Student: The target is a NIF system FeS cluster assembly NifU C-terminal domain-containing protein from Microbacterium.

Target sequence: MQMMSSLIAEVDAALGGLRTALEAGGYGLSVDDVQPDGTVQLAVTAGSEACEECVMPDDMLVLMAERAISERGLALGGVQLRKDWPGK

Starting antibody Fv: VH: EVQLLESGGGLVQPGGSLRLSCAASGFTIRRAYIGWVRQAPGKGLEWVSSIWVNFRLIYYADSVKGRFTISRDNSKNTLYLQMNSLRAEDTAVYYCAKGTEKRSSLYFDYWGQGTLVTVSS VL: DIQMTQSPSSLSASVGDRVTITCRASQYTRFGLNWYQQKPGKAPKLLIYSNSNLQSGVPSRFSGSGSGTDFTLTISSLQPEDFATYYCQQFDVFQLTFGQGTKVEIK

In silico complex, binder last:
């Protein structure tokens, strides 16, 4: 519990640059969870004014997140991405 | 019709500066992936820099980091490359190139004619 | 850093020949590989994107194949207008890398 919360915070910090880029396009990025096997669960959200088809492809987002996590020295299992477009 | 037109090339001494422009028409650069590819005389293609304009994501080849700055002016639909601290190995034809509006893969489907930069004493 | 190695560096072939150019990536290519044709004094022209998809307006004698690290551009029946240098290119979102080129000469 305590170790998982600290790891979520470390992953969140690692993703600061990607979050900033997505925010420039009108999207949000959050870390939902880091699973016991090291798999990182990410959510991308869109604001009401964001162009849903304008976000970069999922596999590019996954690569960018994996690279950012690895560059912080975190040896995690991988990244799973979901897009949360409520009301769209 | 998509068109890219480079300008601003010329002869410059080592250590000098030059600013390249790429005027785009037939699409808006505001949401484009667009950048610069160069080719030294008799040599192959070398990627220099790109920008994902919508996300303000800018990338540089290691050979130009700290010396070159890519930028754009969305209102003029124009991409720029500011080149500082120029070296002889920067001598090349510089192409402006864009990727597709729909991002399924990253490739350059439209290219300008290129502008020649010569760095020589 | 991903390096792209093309083979051969140059070749000569007759009109009508089947020509094969290979490209090897130093690492797995997640987003596939693209091929360009460049004629002397001209800008490059996209031929093949994402391994095997033919760009609009490119003759059907051009085809691409391969995945992962090993890729092939094939010209099924070489024509005089196919004299050019061919480049493979990959990207990993952060950088783009071209192969060194393969010069094709018509006998």
């Amino acid at each position: 519990m305590q170790m998982m919360s600290s790891l979520i915070a470390e992953v969140d910090a690692a993703l600061g640059g990607l979050r900033t880029a997505l925010e420039a396009g009108g999207y949000g990025l959050s870390v939902d969870d880091v699973q016991p096997d090291g798999t990182v669960q990410l959510a991308v959200t869109a604001g009401s004014e964001a162009c849903e088809e304008c976000v970069m492809p999922d596999d590019m987002l996954v690569l960018m997140a994996e690279r950012a996590i690895s560059e912080r020295g975190l040896a995690l299992g991988g990244v799973q991405l979901r897009k949360d477009w409520p009301g769209k | 019709e998509v068109q890219l037109l480079e300008s601003g090339g010329g002869l410059v001494q080592p250590g000098g500066s030059l600013r390249l422009s790429c005027a785009a028409s037939g699409f808006t650069i505001r949401r484009a992936y667009i950048g610069w590819v160069r080719q030294a005389p008799g040599k192959g293609l070398e990627w220099v820099s790109s920008i994902w304009v919508n996300f303000r994501l800018i990338y540089y080849a290691d050979s130009v980091k700290g010396r070159f700055t890519i930028s754009r002016d969305n209102s003029k639909n124009t991409l720029y490359l500011q080149m500082n601290s120029l070296r002889a190995e920067d001598t090349a034809v510089y192409y402006c190139a864009k990727g597709t509006e729909k991002r399924s893969s990253l490739y350059f489907d439209y290219w300008g004619q290129g502008t020649l930069v010569t760095v020589s004493s | 850093d991903i390096q792209m190695t093309q083979s051969p560096s140059s070749l000569s072939a007759s009109v009508g020949d089947r020509v094969t150019i290979t490209c090897r990536a130093s690492q797995y290519t997640r987003f596939g590989l693209n091929w360009y044709q460049q004629k002397p004094g001209k800008a490059p022209k996209l031929l093949i994107y994402s391994n095997s998809n033919l760009q609009s307006g490119v003759p059907s004698r051009f085809s691409g194949s391969g995945s992962g690290t090993d890729f092939t551009l094939t010209i099924s029946s070489l024509q005089p207008e196919d004299f050019a240098t061919y480049y493979c290119q990959q990207f990993d979102v952060f950088q783009l890398t071209f192969g060194q080129g393969t010069k094709v000469e018509i006998k």

Tutor: All structures and binding outcomes here are predictions from modelled interfaces, not measurements.

Student: Numbering runs sequentially along each chain; H: and L: mark the antibody's heavy and light chains, and unprefixed residues are the target's. What does L:phenylalanine 31 to histidine do?

Tutor: L:Phe31 lies against Asp59, Met60 and Leu63 on a target helix. The modelled interaction gets much weaker, and no reliable pose emerges. A polar ring probably suits this largely greasy patch poorly.

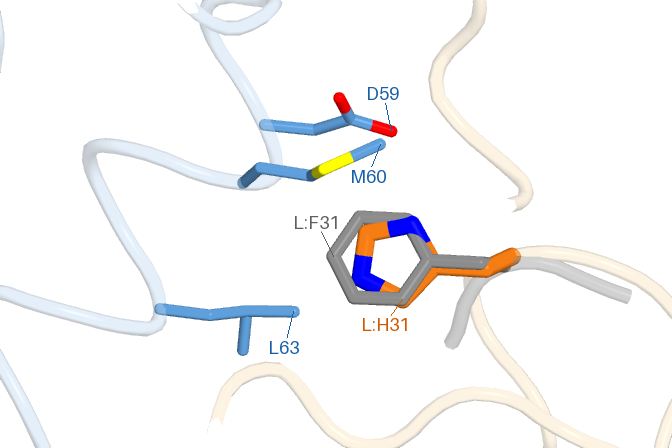
L:Phe31 to histidine beside Asp59, Met60 and Leu63, with the old side chain gray, the new orange and target residues blue. The close-ups each come from a single predicted structure, whose polar contacts are dashed; the text counts only contacts that most of the models share.

Student: What about H:arginine 31 to lysine, H:glutamate 101 to tyrosine and L:threonine 29 to leucine together?

Tutor: H:Arg31 touches Cys54 in a target loop; the others make no lasting contact. Predicted affinity increases, making this the running best. H:Lys31 adds a salt bridge to Glu53, while H:Tyr101 meets Pro57 and Met60 and hydrogen-bonds to Asp59, as H:Ser104 now does. L:Leu29 stays off the target. Either heavy-chain mutation could explain the gain.

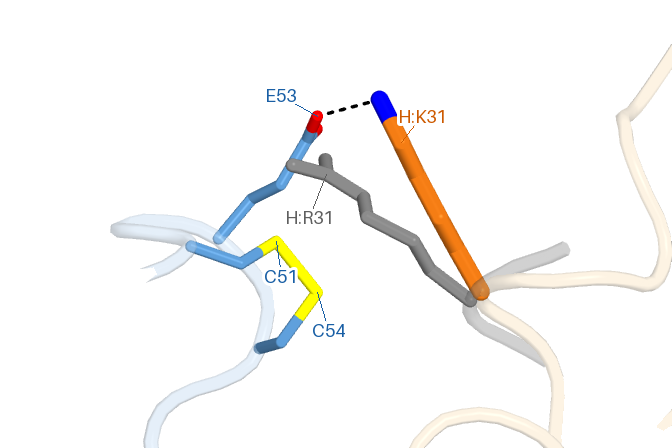
H:Arg31 to lysine, near Cys51, Glu53 and Cys54.

Student: And L:arginine 30 to asparagine?

Tutor: L:Arg30 rests on Leu63 and forms a salt bridge with Glu66. The mutation is predicted to diminish binding. Asparagine, short and neutral, loses the bridge and only grazes Leu63, which likely explains the drop.

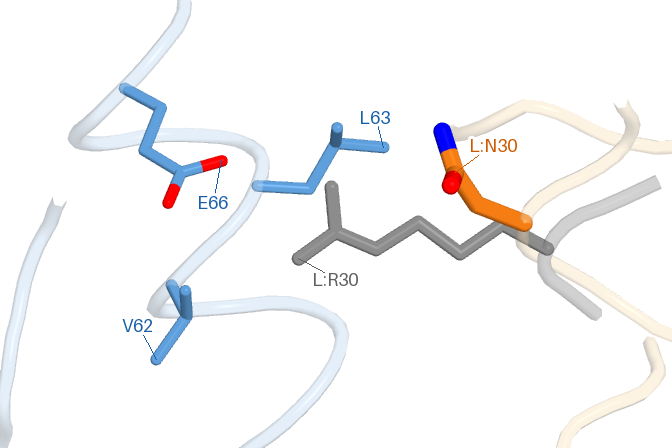
L:Arg30 to asparagine, near Val62, Leu63 and Glu66.

Student: Next come H:asparagine 54 to lysine, H:tyrosine 101 to serine and L:phenylalanine 31 to tyrosine.

Tutor: H:Asn54 touches Cys54, H:Tyr101 reaches Pro57, Asp59 and Met60, and L:Phe31 covers Asp59, Met60 and Leu63. Predicted affinity decreases sharply, leaving no trustworthy pose. Each mutation adds charge or polarity at a packing site, but none can be singled out.

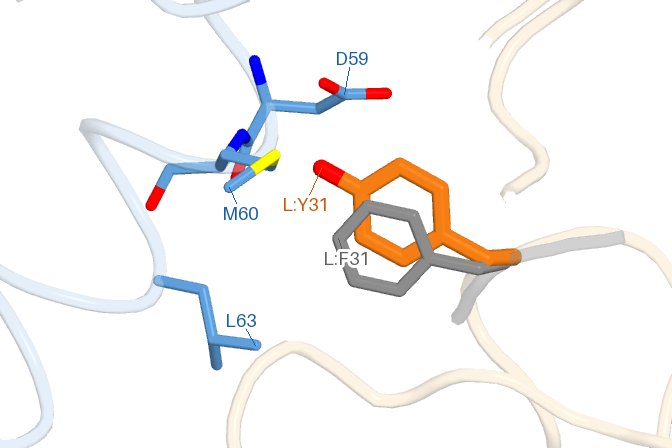
L:Phe31 to tyrosine, overlaid on the earlier design's pose, with Asp59, Met60 and Leu63.

Student: How does H:tyrosine 59 to arginine fare?

Tutor: H:Tyr59 only brushes Met64. Predicted binding is essentially unchanged, so the running best stays. Arginine brushes Met64 too, suggesting a peripheral position.

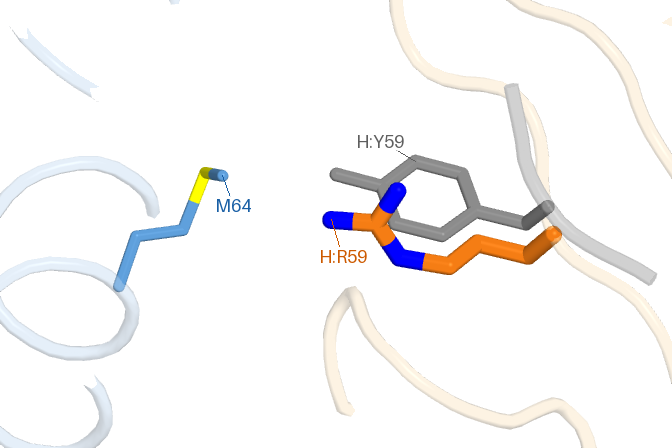
H:Tyr59 to arginine, beside Met64.

Student: What about H:asparagine 54 to valine?

Tutor: H:Asn54, in CDR-H2, sits against Cys54. The modelled interaction gets much stronger, and this becomes the running best. Valine contacts Cys51 as well as Cys54; a compact nonpolar group probably suits these sulfur-bearing residues better than an amide.

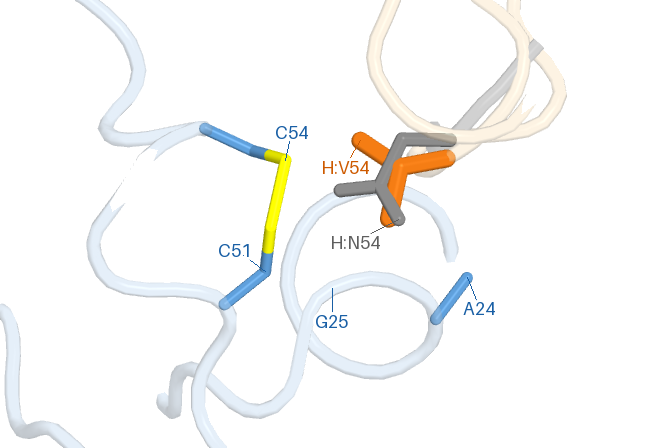
H:Asn54 to valine, among Ala24, Gly25, Cys51 and Cys54.

Student: And L:valine 93 to proline?

Tutor: L:Val93, in CDR-L3, nestles against Met60, Leu63 and Met64. Predicted affinity decreases. Proline touches the same residues, so the contacts don't explain it; its constrained backbone may strain the loop.

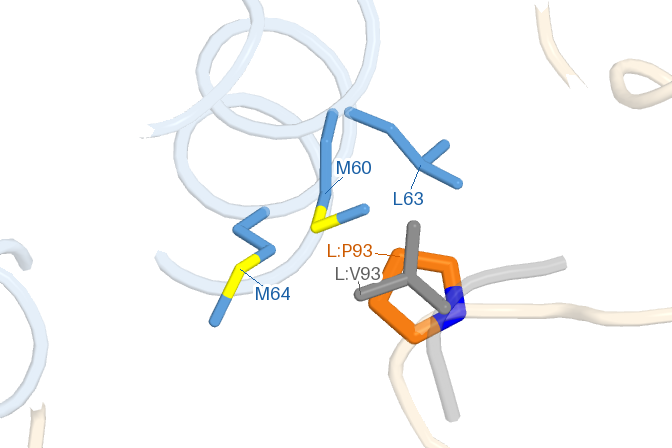
L:Val93 to proline, against Met60, Leu63 and Met64.

Student: What happens with H:valine 54 to leucine?

Tutor: H:Val54 contacts Cys51 and Cys54. The modelled interaction gets weaker. Leucine loses Cys51, while H:Phe55 slips off Leu22 and Gly25, and H:Arg56 off Ala24. The longer side chain may displace its neighbours.

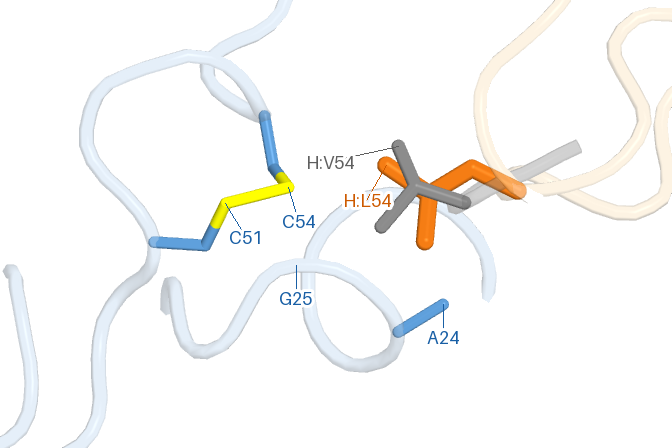
H:Val54 to leucine, among Ala24, Gly25, Cys51 and Cys54.

Student: Then H:phenylalanine 55 to proline with L:phenylalanine 94 to tyrosine?

Tutor: H:Phe55 spans Ala21, Leu22 and Gly25 on one helix and Cys54 and Met56 in the loop. L:Phe94 lies on Leu63, Met64 and Arg67. The pair is predicted to diminish binding greatly. L:Tyr94 keeps those partners, whereas H:Pro55 trades Gly25 and Cys54 for Leu18 and Leu61. That shift makes proline the likelier cause, though it isn't isolated.

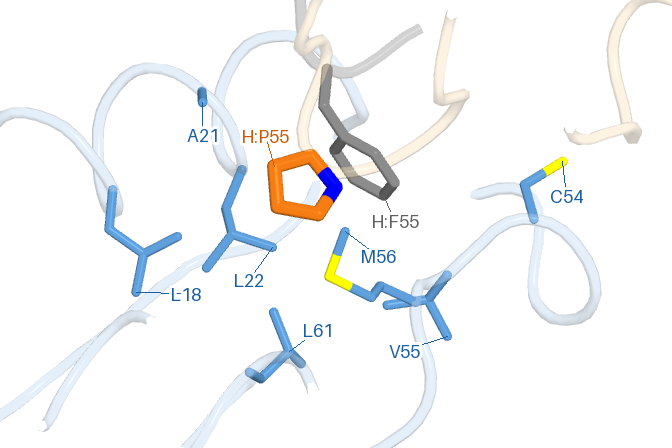
H:Phe55 to proline, with Leu18, Ala21, Leu22, Cys54, Met56 and Leu61.

Student: What of H:tryptophan 52 to isoleucine, H:valine 54 to phenylalanine and L:phenylalanine 94 to glutamine?

Tutor: H:Trp52 covers Met56, Pro57 and Met60, H:Val54 the cysteines, and L:Phe94 Leu63, Met64 and Arg67. Predicted affinity decreases steeply. H:Ile52 has no stable contact, and H:Phe54 leaves Cys51 for Ala24 and Gly25. L:Gln94 hydrogen-bonds to Arg67, which also gains a salt bridge with L:Asp92. These polar gains apparently cannot replace the lost packing.

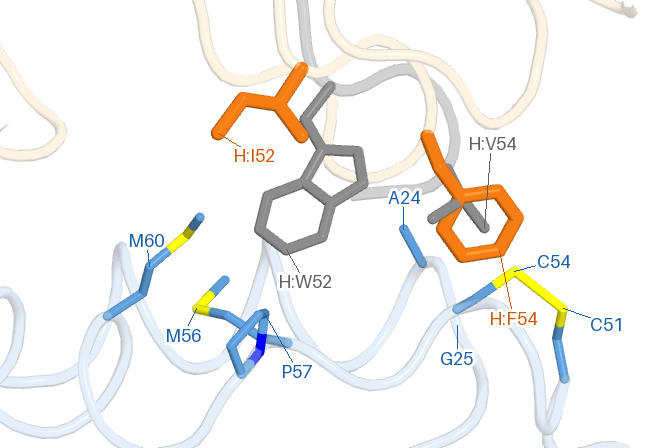
H:Val54 to phenylalanine and H:Trp52 to isoleucine, near Ala24, Gly25, Cys51, Cys54, Met56, Pro57 and Met60.

Student: And H:lysine 31 to alanine with H:phenylalanine 55 to leucine?

Tutor: H:Lys31 pairs with Glu53 and touches Cys54; H:Phe55 links helix and loop. The modelled interaction gets far weaker. Alanine still touches Glu53 but cannot form a salt bridge, and leucine retains only Ala21 and Met56. Both losses plausibly contribute.

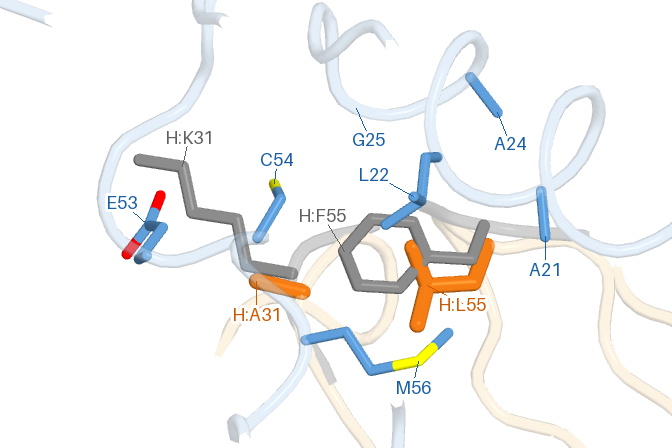
H:Phe55 to leucine and H:Lys31 to alanine, near Ala21, Leu22, Gly25, Glu53, Cys54 and Met56.

Student: How about H:phenylalanine 55 to tyrosine with H:tyrosine 101 to isoleucine?

Tutor: H:Phe55 occupies that same helix-loop site, while H:Tyr101 contacts Pro57 and Met60 and hydrogen-bonds to Asp59. Together the mutations are predicted to boost binding, giving a new running best. H:Tyr55 keeps the aromatic packing, reaches Tyr27 and hydrogen-bonds to the backbone of Cys54 and Met56. H:Ile101 retains Pro57 and Met60 but loses its hydrogen bond. The new hydroxyl may drive the gain, though neither mutation appears alone.

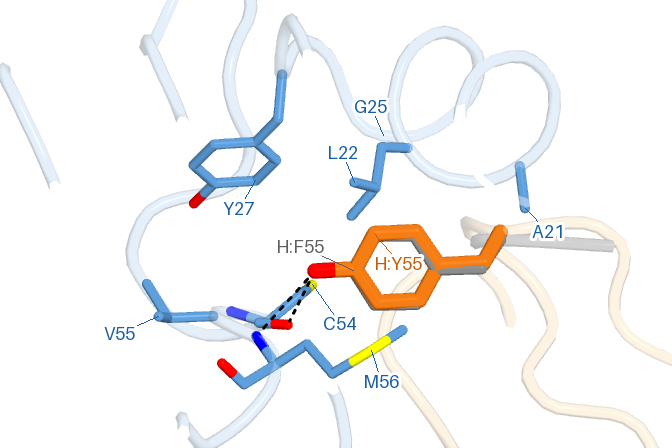
H:Phe55 to tyrosine, with Ala21, Leu22, Gly25, Tyr27, Cys54 and Met56.

Student: Next are H:tyrosine 59 to histidine, L:arginine 30 to lysine and L:phenylalanine 31 to leucine.

Tutor: H:Tyr59 skims Met64, L:Arg30 engages Leu63 and Glu66, and L:Phe31 covers Asp59, Met60 and Leu63. Predicted affinity holds about level, and the running best stands. H:His59 makes no steady contact, and L:Leu31 keeps phenylalanine's partners. L:Lys30 loses the salt bridge but keeps Leu63, so packing may matter more there.

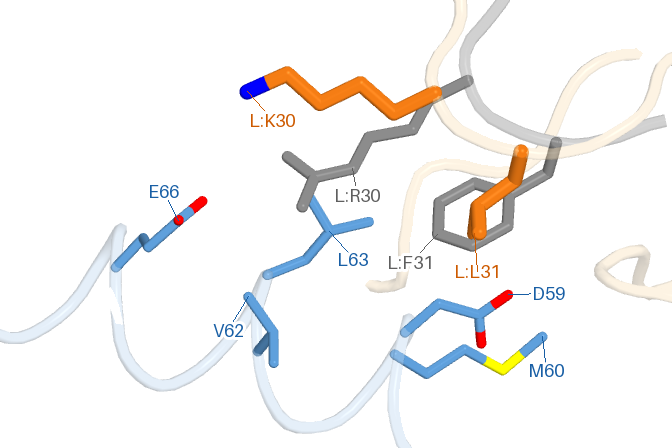
L:Phe31 to leucine and L:Arg30 to lysine, along Asp59, Met60, Leu63 and Glu66.

Student: And L:phenylalanine 94 to tryptophan?

Tutor: L:Phe94 rests on Leu63, Met64 and Arg67. The modelled interaction is about as strong as before, so the mutation isn't kept. Tryptophan meets the same residues, while H:Ile101 loses Met60 and L:Val93 loses Leu63. Extra bulk seems to buy nothing.

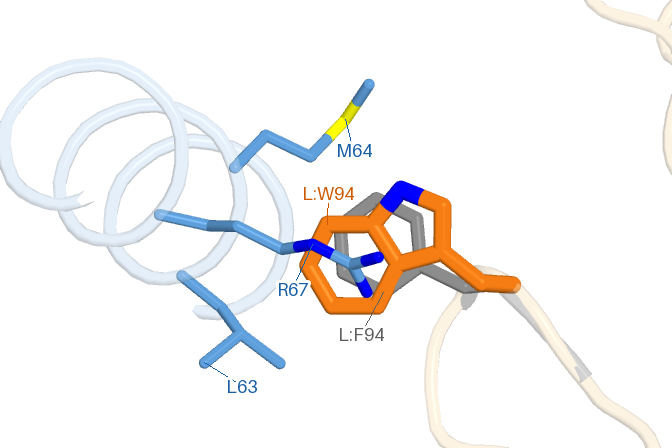
L:Phe94 to tryptophan, beside Leu63, Met64 and Arg67.

Student: What about H:serine 104 to asparagine with L:phenylalanine 94 to glycine?

Tutor: H:Ser104 hydrogen-bonds to Asp59, and L:Phe94 covers Leu63, Met64 and Arg67. Predicted binding hardly moves, and neither mutation is kept. Asparagine preserves the hydrogen bond and adds packing on Asp59; glycine merely skims Arg67. Either the ring contributes little or asparagine offsets its loss.

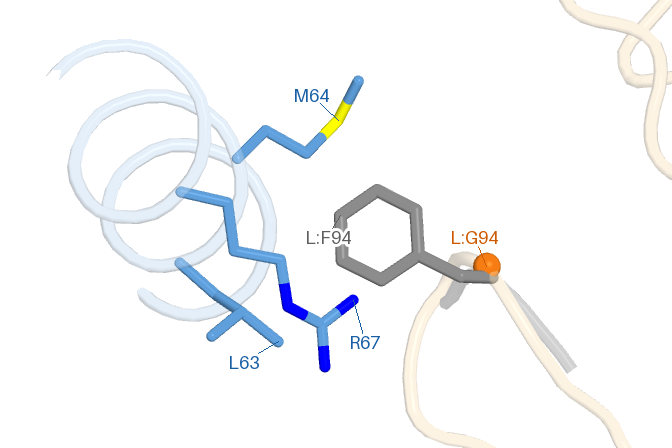
L:Phe94 to glycine, beside Leu63, Met64 and Arg67.

Student: Which design is best overall?

Tutor: The one from trial 12, carrying H:Lys31, H:Val54, H:Tyr55, H:Ile101 and L:Leu29. Its modelled interaction is far stronger than the starting design's, and its interface is confidently predicted.

Final sequence: VH: EVQLLESGGGLVQPGGSLRLSCAASGFTIRKAYIGWVRQAPGKGLEWVSSIWVVYRLIYYADSVKGRFTISRDNSKNTLYLQMNSLRAEDTAVYYCAKGTIKRSSLYFDYWGQGTLVTVSS VL: DIQMTQSPSSLSASVGDRVTITCRASQYLRFGLNWYQQKPGKAPKLLIYSNSNLQSGVPSRFSGSGSGTDFTLTISSLQPEDFATYYCQQFDVFQLTFGQGTKVEIK

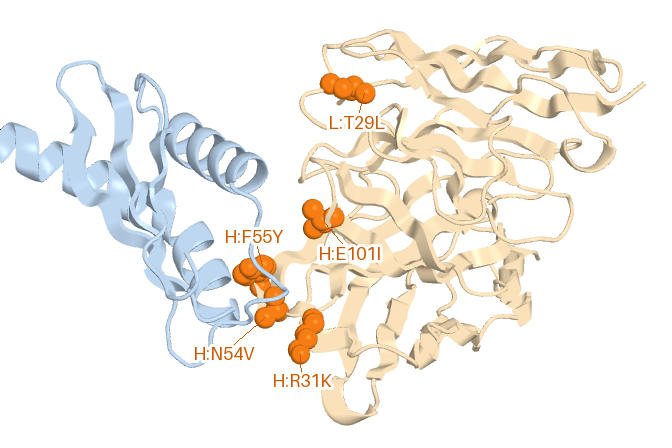
The whole final complex, target pale blue and binder pale orange, with side chains that differ from the start as orange spheres.

Student: So what does this target want from a binder?

Tutor: The predictions favor a largely nonpolar interface with well-placed polar partners. Between the Ala21 helix and the cysteine loop, they favor compact valine at H:54, the clearest single gain, and an aromatic at H:55, probably tyrosine for its backbone hydrogen bonds. Around Met56, Pro57, Met60 and Leu63, they favor hydrophobic packing from H:Trp52, H:Ile101, L:Val93 and phenylalanine or leucine at L:31.

For the acidic residues, they favor H:Lys31 near Glu53, a hydrogen-bond donor at H:104 for Asp59, and a long basic side chain at L:30 lying across Leu63 toward Glu66. H:59 and L:94 appear more tolerant.

Avoid histidine at L:31, asparagine at L:30, proline at L:93 and leucine at H:54. Shrinking H:52 or H:55 also looks risky, though that evidence comes only from combined mutations.